The starting design is a 126-residue nanobody that sits with all three CDR loops against its target, a toxin from Actinomycetota (possibly one domain of it).

Target: MELSEAPIWASARRHGVDDADIRHVLRNFFATADDRVDDDVTLFLGADRAGNLVEVGVLDTDEGPVIIHAMRGRIERFFPLRG

Starting nanobody: QVQLVESGGGLVQAGGSLRLSCAASGNISKTYIMGWYRQTPGSQRELVATILLGMKSGAGNTNYVDSVKGRFTISGDNAKNTVYLQMSSLKPEDTAVYYCNLIQVDLDSDQLYDYWGQGTQVTVSS

Co-folded model of the target and the binder:
């Protein structure tokens, strides 16, 4: 059961991240974060094929994962100043 | 906060097999990544394999460095917060200290942390 094979919903495309980049992140993520609002959503933190940092949101359903969100952005919010 | 306990290292002849284990305990998030890295003297620590743990659907993802594909298998036991590395067809170049790693975003601080074990020596003789 590969995350990168999950269906991509229209909501995941709203911020201009191509499907291929979304799937690239899900094959090459470096971290995950649990979503604070939806217990069934996991954010996958990685880079697109050009090296831009991307978060990809995956809904964890009983029927399998569904890709519902993808955005280039400031995933730096998860990085401590001193870890 | 999180402790990692590795086991399974040792001396083995080329062509042999070993199974490494790493148990995580402490304040572990719902989802997290565990993996194995290795290091030889004078080199940077190299990724060997990673696995995603904690998705309730059982969805997961594994990654391997090219040099171990087909020979090493990473697996996990979500109930025990434990990862395994089955190493087969071992070569002298696989000789290294193997380190267990856990990566998570802490629920309280919302910050990314990584944790490391003390390492276990794997030595493959020709």
């Amino acid at each position: 059961m590969e995350l990168s094979e999950a269906p991509i919903w229209a909501s995941a495309r709203r911020h201009g991240v191509d499907d291929a980049d979304i799937r690239h992140v899900l094959r090459n993520f470096f971290a995950t974060a649990d979503d604070r609002v939806d217990d069934d959503v996991t954010l996958f933190l990685g880079a697109d094929r050009a090296g831009n940092l991307v978060e990809v949101g995956v809904l964890d359903t009983d029927e399998g994962p569904v890709i519902i969100h993808a955005m280039r952005g400031r995933i730096e919010r998860f990085f401590p100043l001193r870890g | 906060q999180v402790q990692l306990v590795e086991s399974g290292g040792g001396l083995v002849q080329a062509g042999g097999s070993l199974r490494l284990s790493c148990a995580a305990s402490g304040n572990i998030s719902k989802t997290y990544i565990m993996g194995w890295y290795r290091q030889t003297p004078g080199s940077q620590r190299e990724l060997v394999a990673t696995i995603l743990l904690g998705m309730k659907s059982g969805a997961g993802n594994t990654n391997y460095v090219d040099s171990v594909k087909g020979r090493f298998t990473i697996s996990g036991d979500n109930a025990k917060n434990t990862v395994y590395l089955q190493m087969s067809s071992l070569k002298p170049e696989d000789t290294a200290v193997y380190y267990c790693n856990l990566i998570q975003v802490d629920l309280d601080s919302d910050q990314l942390y990584d944790y490391w074990g003390q390492g276990t020596q794997v030595t493959v003789s020709s």

Numbering runs sequentially along each chain, without an antibody scheme, and residues are the nanobody's unless marked as the target's. CDR1 hydrogen-bonds to target Thr32 and Asp34. CDR2 lies against target Phe29, Phe44 and Asp60, while CDR3 reaches from target Ala31 to Arg36 and Phe78.

All structures and binding outcomes here are computed, and none has been measured. Each step edits the reference, meaning the best design so far.

## Step 1: CDR1 and CDR3

Q: Is binding predicted to be better after p.Tyr32His and p.Ser109Ala?

A: Better, yes, and this becomes the reference. His32 only grazes target Thr32, as tyrosine did, and position 109 still has no lasting contact. Ile33, Val105 and Leu107 gain packing, while other contacts are lost, including Asp110's salt bridge to target Arg36. Neither edit can be credited alone.

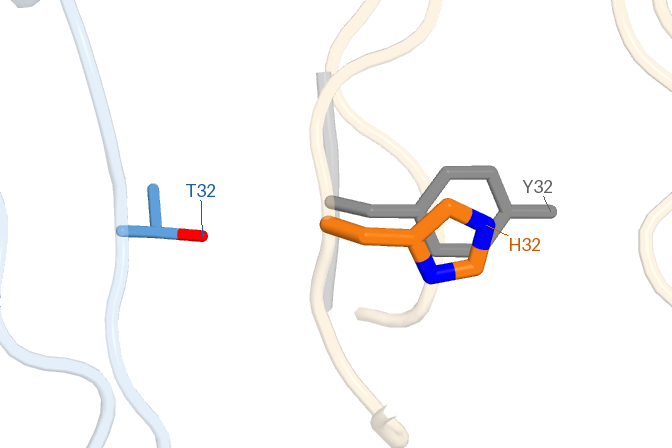
Close-up of p.Tyr32His near target Thr32, with the old side chain gray, the new one orange and target residues blue. Only one of the repeated predictions is pictured each time, with dashes for its possible hydrogen bonds; some don't hold up in repeat predictions, and the text doesn't count them.

## Step 2: All three loops

Q: True or false: p.Ser29Thr, p.Leu52His, p.Asp106Arg and p.Leu107Thr strengthen predicted binding.

A: False; it gets far weaker, and no reliable pose emerges. Leu52 packs against target Phe29 and Phe44 in the reference, and Leu107 against target Ala33 and Phe78. Polar replacements may suit these surfaces poorly, but the cause is not isolated.

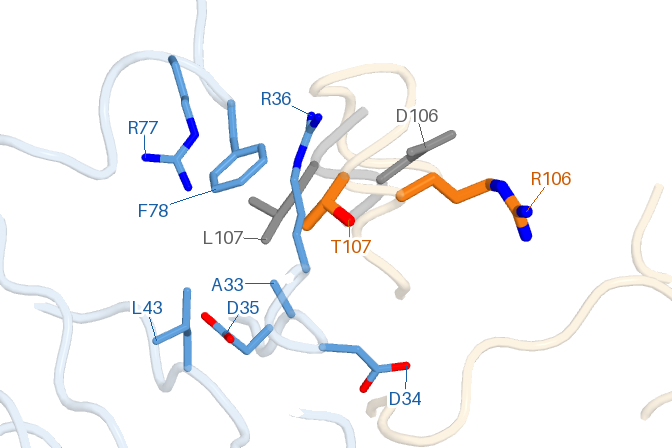
Edits p.Leu107Thr and p.Asp106Arg near target Ala33, Arg36 and Phe78.

## Step 3: Positions 32 and 107

Q: Should p.His32Ile and p.Leu107Arg go into the affinity-maturation round?

A: Optional; predicted binding seems unaffected, so the reference stays. Position 32 remains peripheral. Arg107 trades much of leucine's packing for backbone hydrogen bonds with target Asp34 and Arg36, perhaps offset by repulsion from target Arg36 and Arg77.

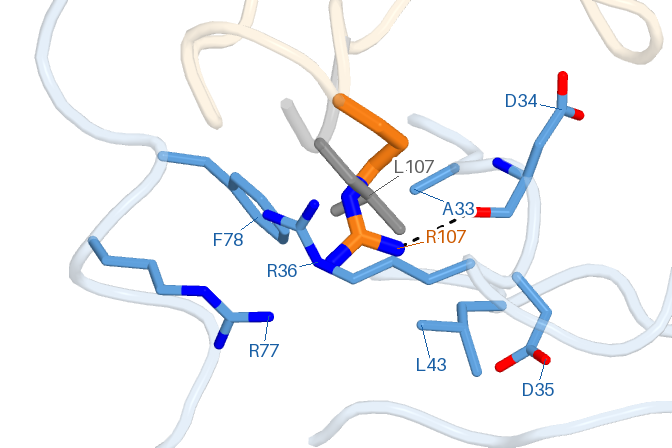
Edit p.Leu107Arg near target Asp34, Arg36 and Arg77.

## Step 4: CDR1 and CDR2

Q: Is modelled binding better after p.Lys30Gly, p.Thr31Pro, p.His32Tyr and p.Ser57Arg?

A: No, it is far worse, with no dependable pose. In the reference, Lys30 and Thr31 hydrogen-bond to target Asp34, and Ser57 to target Asp60. Proline lacks both threonine's hydroxyl and a backbone NH, making it one plausible culprit.

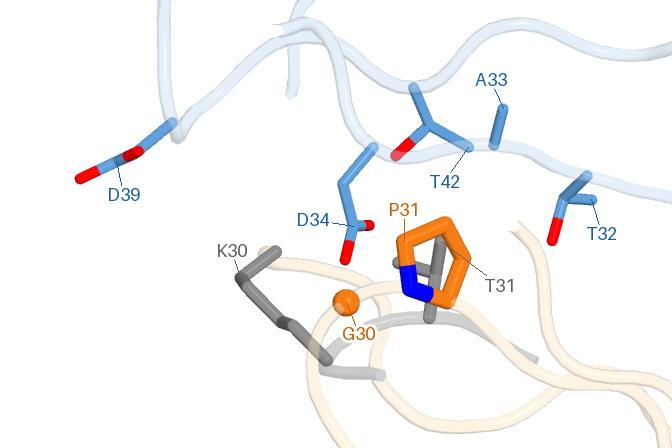
Edits p.Thr31Pro and p.Lys30Gly, overlaid on the earlier pose, near target Thr32 and Asp34.

## Step 5: Two tyrosines

Q: True or false: p.Ser29Tyr and p.Asp108Tyr strengthen predicted binding.

A: False; it weakens. Tyr29 packs against target Asp34, which serine only brushed. Tyr108 replaces a salt bridge to target Arg36 with packing, and Leu107 loses its hold on that arginine. The lost charge pair may matter.

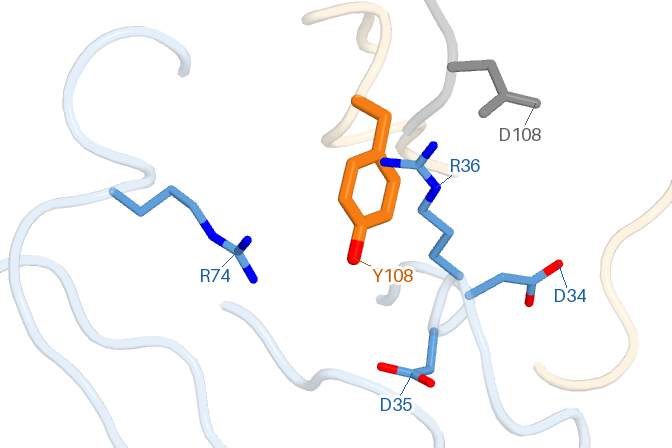
Edit p.Asp108Tyr near target Arg36.

## Step 6: Aromatics in CDR3

Q: Should p.Asp106Tyr and p.Leu112Phe go into affinity maturation?

A: No; they seem to undermine predicted binding. Position 106 stays clear of the target. Phe112 keeps leucine's contact with target Phe79 but loses target Phe30. Packing shifts around Val105, and Thr31 loses a hydrogen bond to target Asp34.

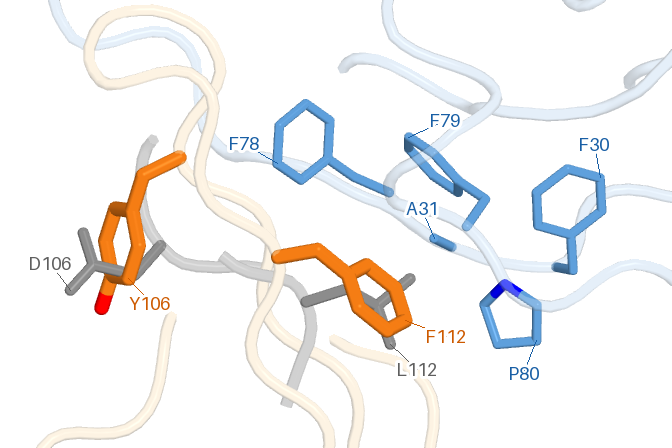
Edits p.Leu112Phe and p.Asp106Tyr near target Phe30 and Phe79.

## Step 7: Position 29

Q: Is computed binding better after p.Ser29Asp?

A: No, it is worse. Where serine made glancing contact, aspartate presses a negative charge against target Asp34, and Thr31 loses a hydrogen bond there. Repulsion is a likely explanation.

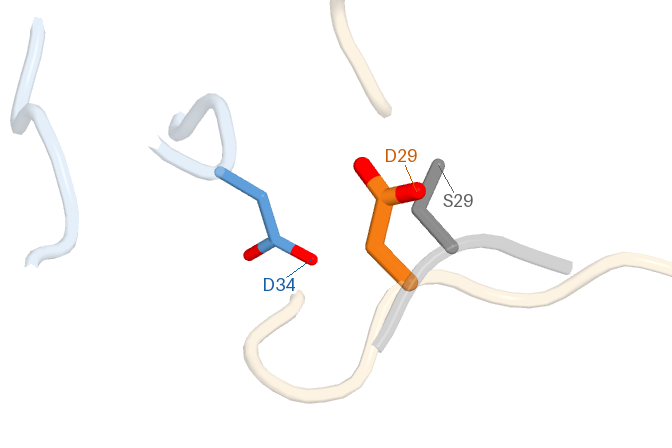
Edit p.Ser29Asp beside target Asp34.

## Step 8: Position 33

Q: True or false: p.Ile33Thr strengthens predicted binding.

A: False; it gets weaker. Isoleucine rests on target Phe29, Ala31 and Thr32, whereas the smaller, more polar threonine keeps no stable contact. This patch appears to need hydrophobic bulk.

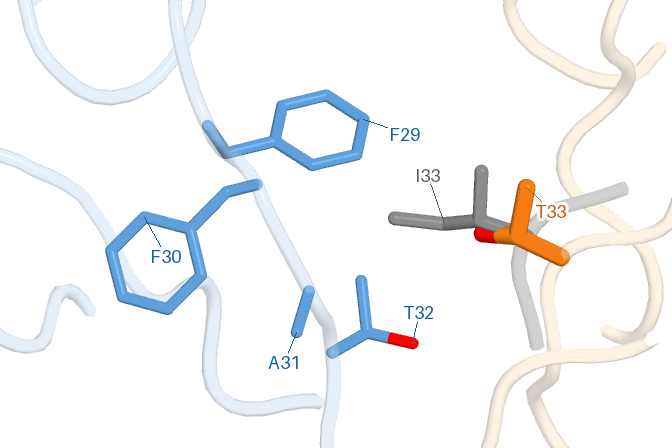
Edit p.Ile33Thr near target Phe29, Ala31 and Thr32.

## Step 9: Position 57

Q: Should p.Ser57Asn go into affinity maturation?

A: Optional; modelled binding looks unaffected, and the reference stands. Asparagine gives up serine's hydrogen bonds to target Asp60 and only skims the neighbouring loop. Lys56 gains a hydrogen bond to the backbone of target Asp60, possibly compensating.

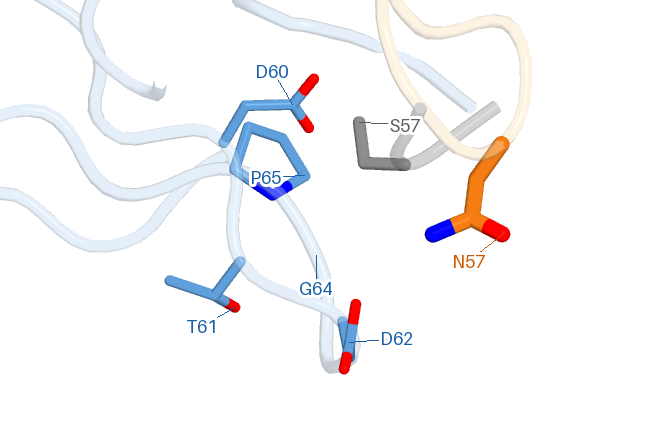
Edit p.Ser57Asn near target Asp60, Thr61 and Gly64.

## Step 10: CDR1 and CDR3

Q: Is predicted binding better after p.Lys30Asn, p.Val105Gln, p.Asp106Phe and p.Leu112Tyr?

A: No, far worse, and the nanobody finds no convincing pose. The reference packs Val105 against target Ala33 and Phe78, and Leu112 against target Phe30 and Phe79. Polar groups may disturb these hydrophobic contacts, though any of the edits could contribute.

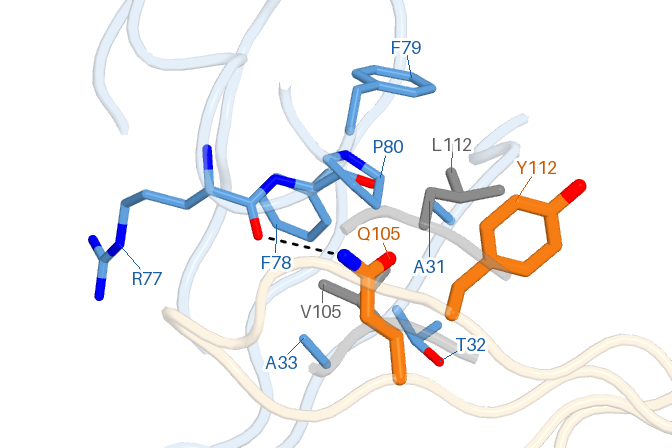
Edits p.Val105Gln and p.Leu112Tyr near target Ala33, Phe78 and Phe79.

## Step 11: Position 103

Q: True or false: p.Ile103Arg strengthens predicted binding.

A: True; it improves, giving a new reference. Arginine keeps isoleucine's packing on target Ala31 and adds a hydrogen bond to the backbone of target Phe30. Its long hydrocarbon stem and polar tip probably let it do both jobs.

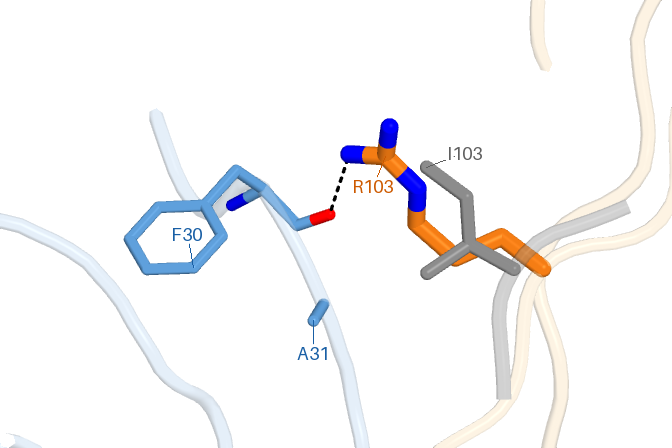
Edit p.Ile103Arg near target Phe30 and Ala31.

## Step 12: Neighbours in CDR3

Q: Should p.Asp110Gly and p.Gln111Glu go into affinity maturation?

A: Optional; computed binding is about the same, so neither is kept here. Glycine gives up Asp110's salt bridge to target Arg77, suggesting that it is dispensable. Position 111 stays at the fringe, near target Phe78.

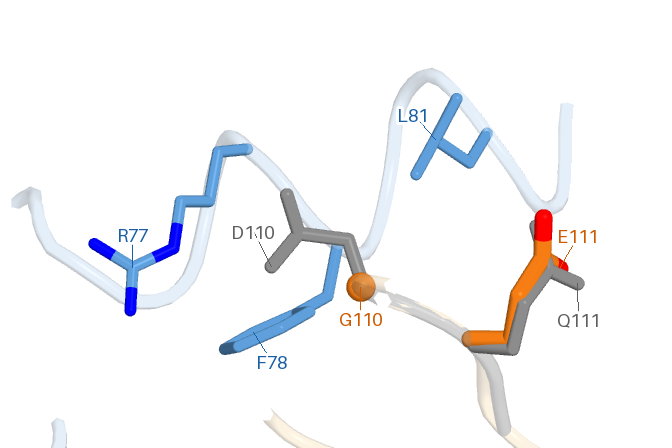
Edits p.Asp110Gly and p.Gln111Glu near target Arg77 and Phe78.

## Step 13: CDR2 and CDR3

Q: Is predicted binding better after p.Leu53Met, p.Ser57Asn, p.Asp106Ser and p.Asp110Gly?

A: Better, yes, and all four enter the reference. Asn57 hydrogen-bonds to the backbone of target Thr61, replacing serine's bond to target Asp60. Gly110 again drops the salt bridge, and positions 53 and 106 make no lasting contact. Since p.Ser57Asn alone was neutral earlier, these contacts do not clearly explain the gain.

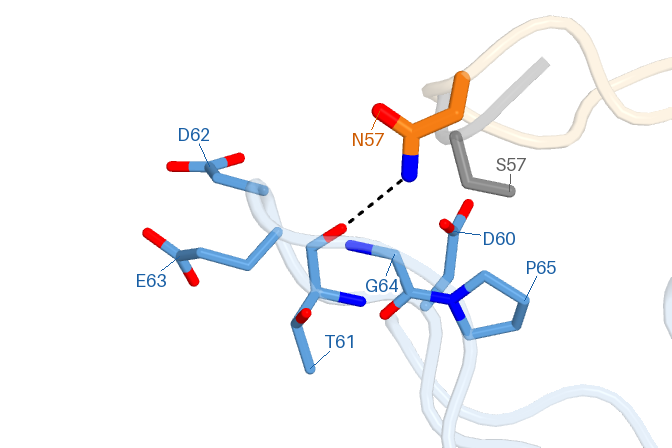
Edit p.Ser57Asn near target Asp60, Thr61 and Gly64.

## Step 14: CDR2 and CDR3

Q: True or false: p.Gly54Ile, p.Ala59Pro, p.Val105Ile and p.Leu112Lys strengthen modelled binding.

A: False; it gets far weaker, and the pose moves. Ile54 and Pro59 gain packing, but Ile105 leaves target Ala33, Leu45 and Phe78 for target Phe29, and Lys112 loses target Phe79. CDR1's hydrogen bonds to target Asp34 vanish. The new contacts apparently cannot replace the old.

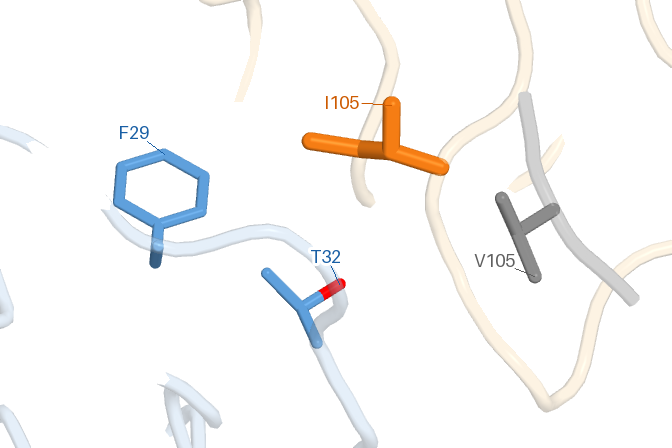
Edit p.Val105Ile near target Phe29 and Thr32, with the old binder overlaid on the new pose.

## Step 15: Position 105

Q: Should p.Val105His go into affinity maturation?

A: No; it is expected to undermine binding. Histidine gains a hydrogen bond to the backbone of target Phe78, but loses valine's backbone pairing with target Thr32 and its packing on target Leu45. A compact hydrophobic side chain probably fits better.

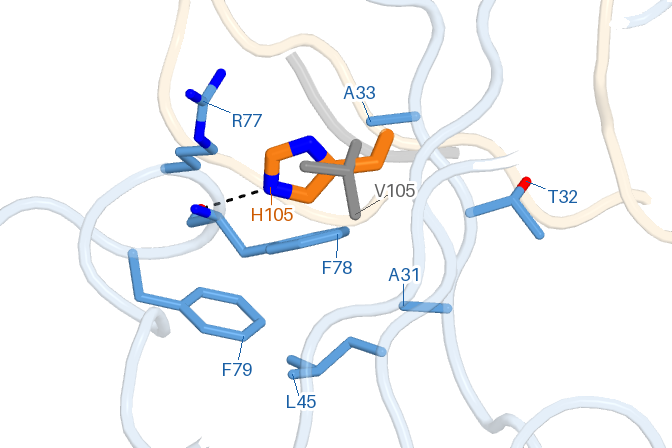
Edit p.Val105His near target Thr32, Leu45 and Phe78.

## Step 16: Positions 59 and 111

Q: Is computed binding better after p.Ala59Val and p.Gln111Leu?

A: Not better; it is about unchanged, and the reference stays. Val59 reaches target Leu3 and Pro65, where alanine had no firm contact, while position 111 still only grazes target Phe78. Extra packing here seems to add little.

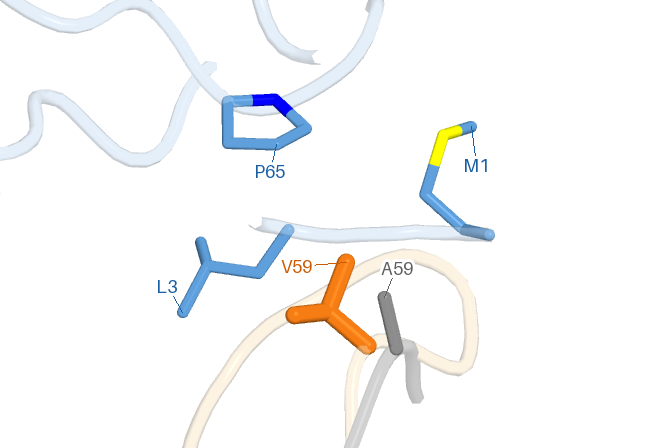
Edit p.Ala59Val near target Leu3 and Pro65.

## Step 17: Position 52

Q: True or false: p.Leu52Arg strengthens predicted binding.

A: False; it gets far weaker. Arginine still lies against target Phe29 and Phe44, but brings a charge into a hydrophobic patch, which is probably costly. Val105 also loses its backbone bond to target Thr32.

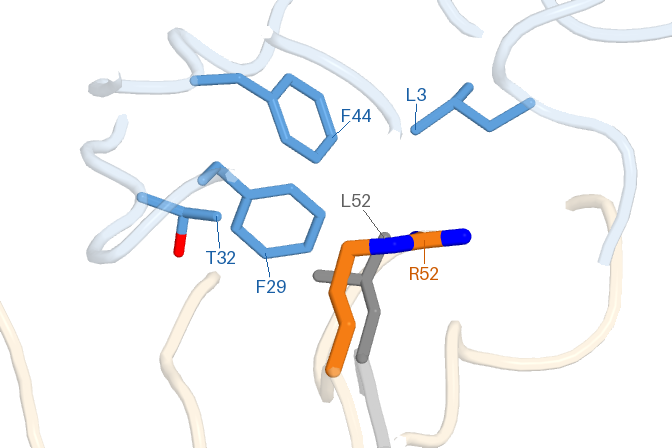
Edit p.Leu52Arg near target Phe29 and Phe44.

## Step 18: Positions 52 and 103

Q: Should p.Leu52Val and p.Arg103Asn go into affinity maturation?

A: No; they seem to undermine predicted binding severely. Val52 retains both target phenylalanines, but the shorter Asn103 loses arginine's hydrogen bond to target Phe30 and hardly reaches target Ala31. Val105's backbone pairing also breaks. Either edit could be responsible.

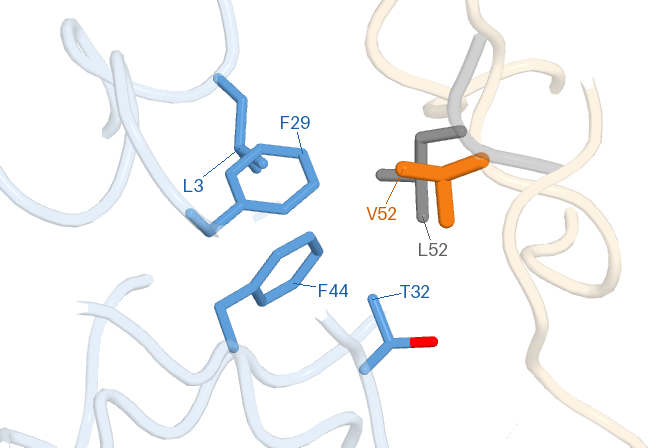
Edit p.Leu52Val near target Phe29, Thr32 and Phe44.

## Step 19: Position 31

Q: Is modelled binding better after p.Thr31Gln?

A: No, it is far worse. Glutamine keeps the backbone bond to target Asp34, but its side chain hydrogen-bonds to target Thr42 instead of Asp34, and Val105 loses its backbone pairing. Threonine's short reach may keep the nanobody in register.

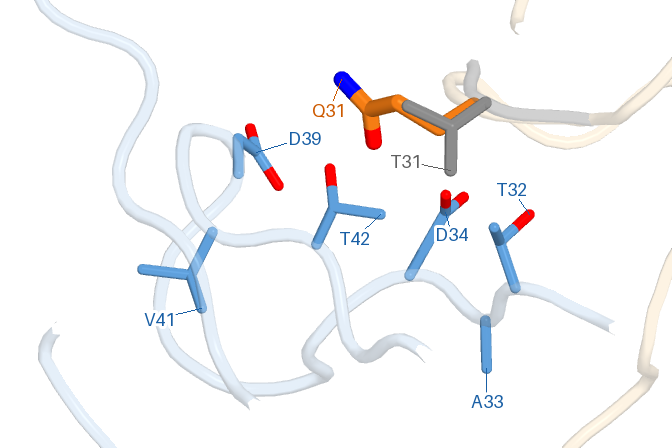
Edit p.Thr31Gln near target Asp34 and Thr42.

## What the target favors

The best design comes from step 13 and carries p.Tyr32His, p.Leu53Met, p.Ser57Asn, p.Ile103Arg, p.Asp106Ser, p.Ser109Ala and p.Asp110Gly. It is predicted to bind far better than the start, with a confidently modelled interface.

Final nanobody: QVQLVESGGGLVQAGGSLRLSCAASGNISKTHIMGWYRQTPGSQRELVATILMGMKNGAGNTNYVDSVKGRFTISGDNAKNTVYLQMSSLKPEDTAVYYCNLRQVSLDAGQLYDYWGQGTQVTVSS

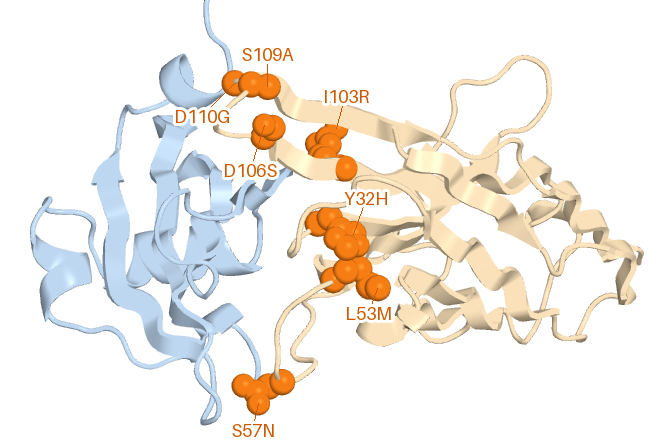
The final complex, with the target pale blue, the nanobody pale orange and side chains that differ from the start as orange spheres.

The predictions favor a close fit along target residues Phe29 to Asp34. That means short, polar Thr31 bonding to target Asp34, hydrophobic Ile33 and Leu52 covering target Phe29, long Arg103 reaching the backbone of target Phe30, and compact Val105 pairing with target Thr32. Less directly, they support Leu112 against target Phe79 and acidic Asp108 opposite target Arg36. Positions 32, 57, 59, 107, 110 and 111 tolerate some variation.

They disfavor an acid at 29, a small polar residue at 33, a positive charge at 52, glutamine at 31 and histidine at 105. Above all, they favor preserving the hydrogen bonds to target Thr32 and Asp34 over adding contacts around the edge.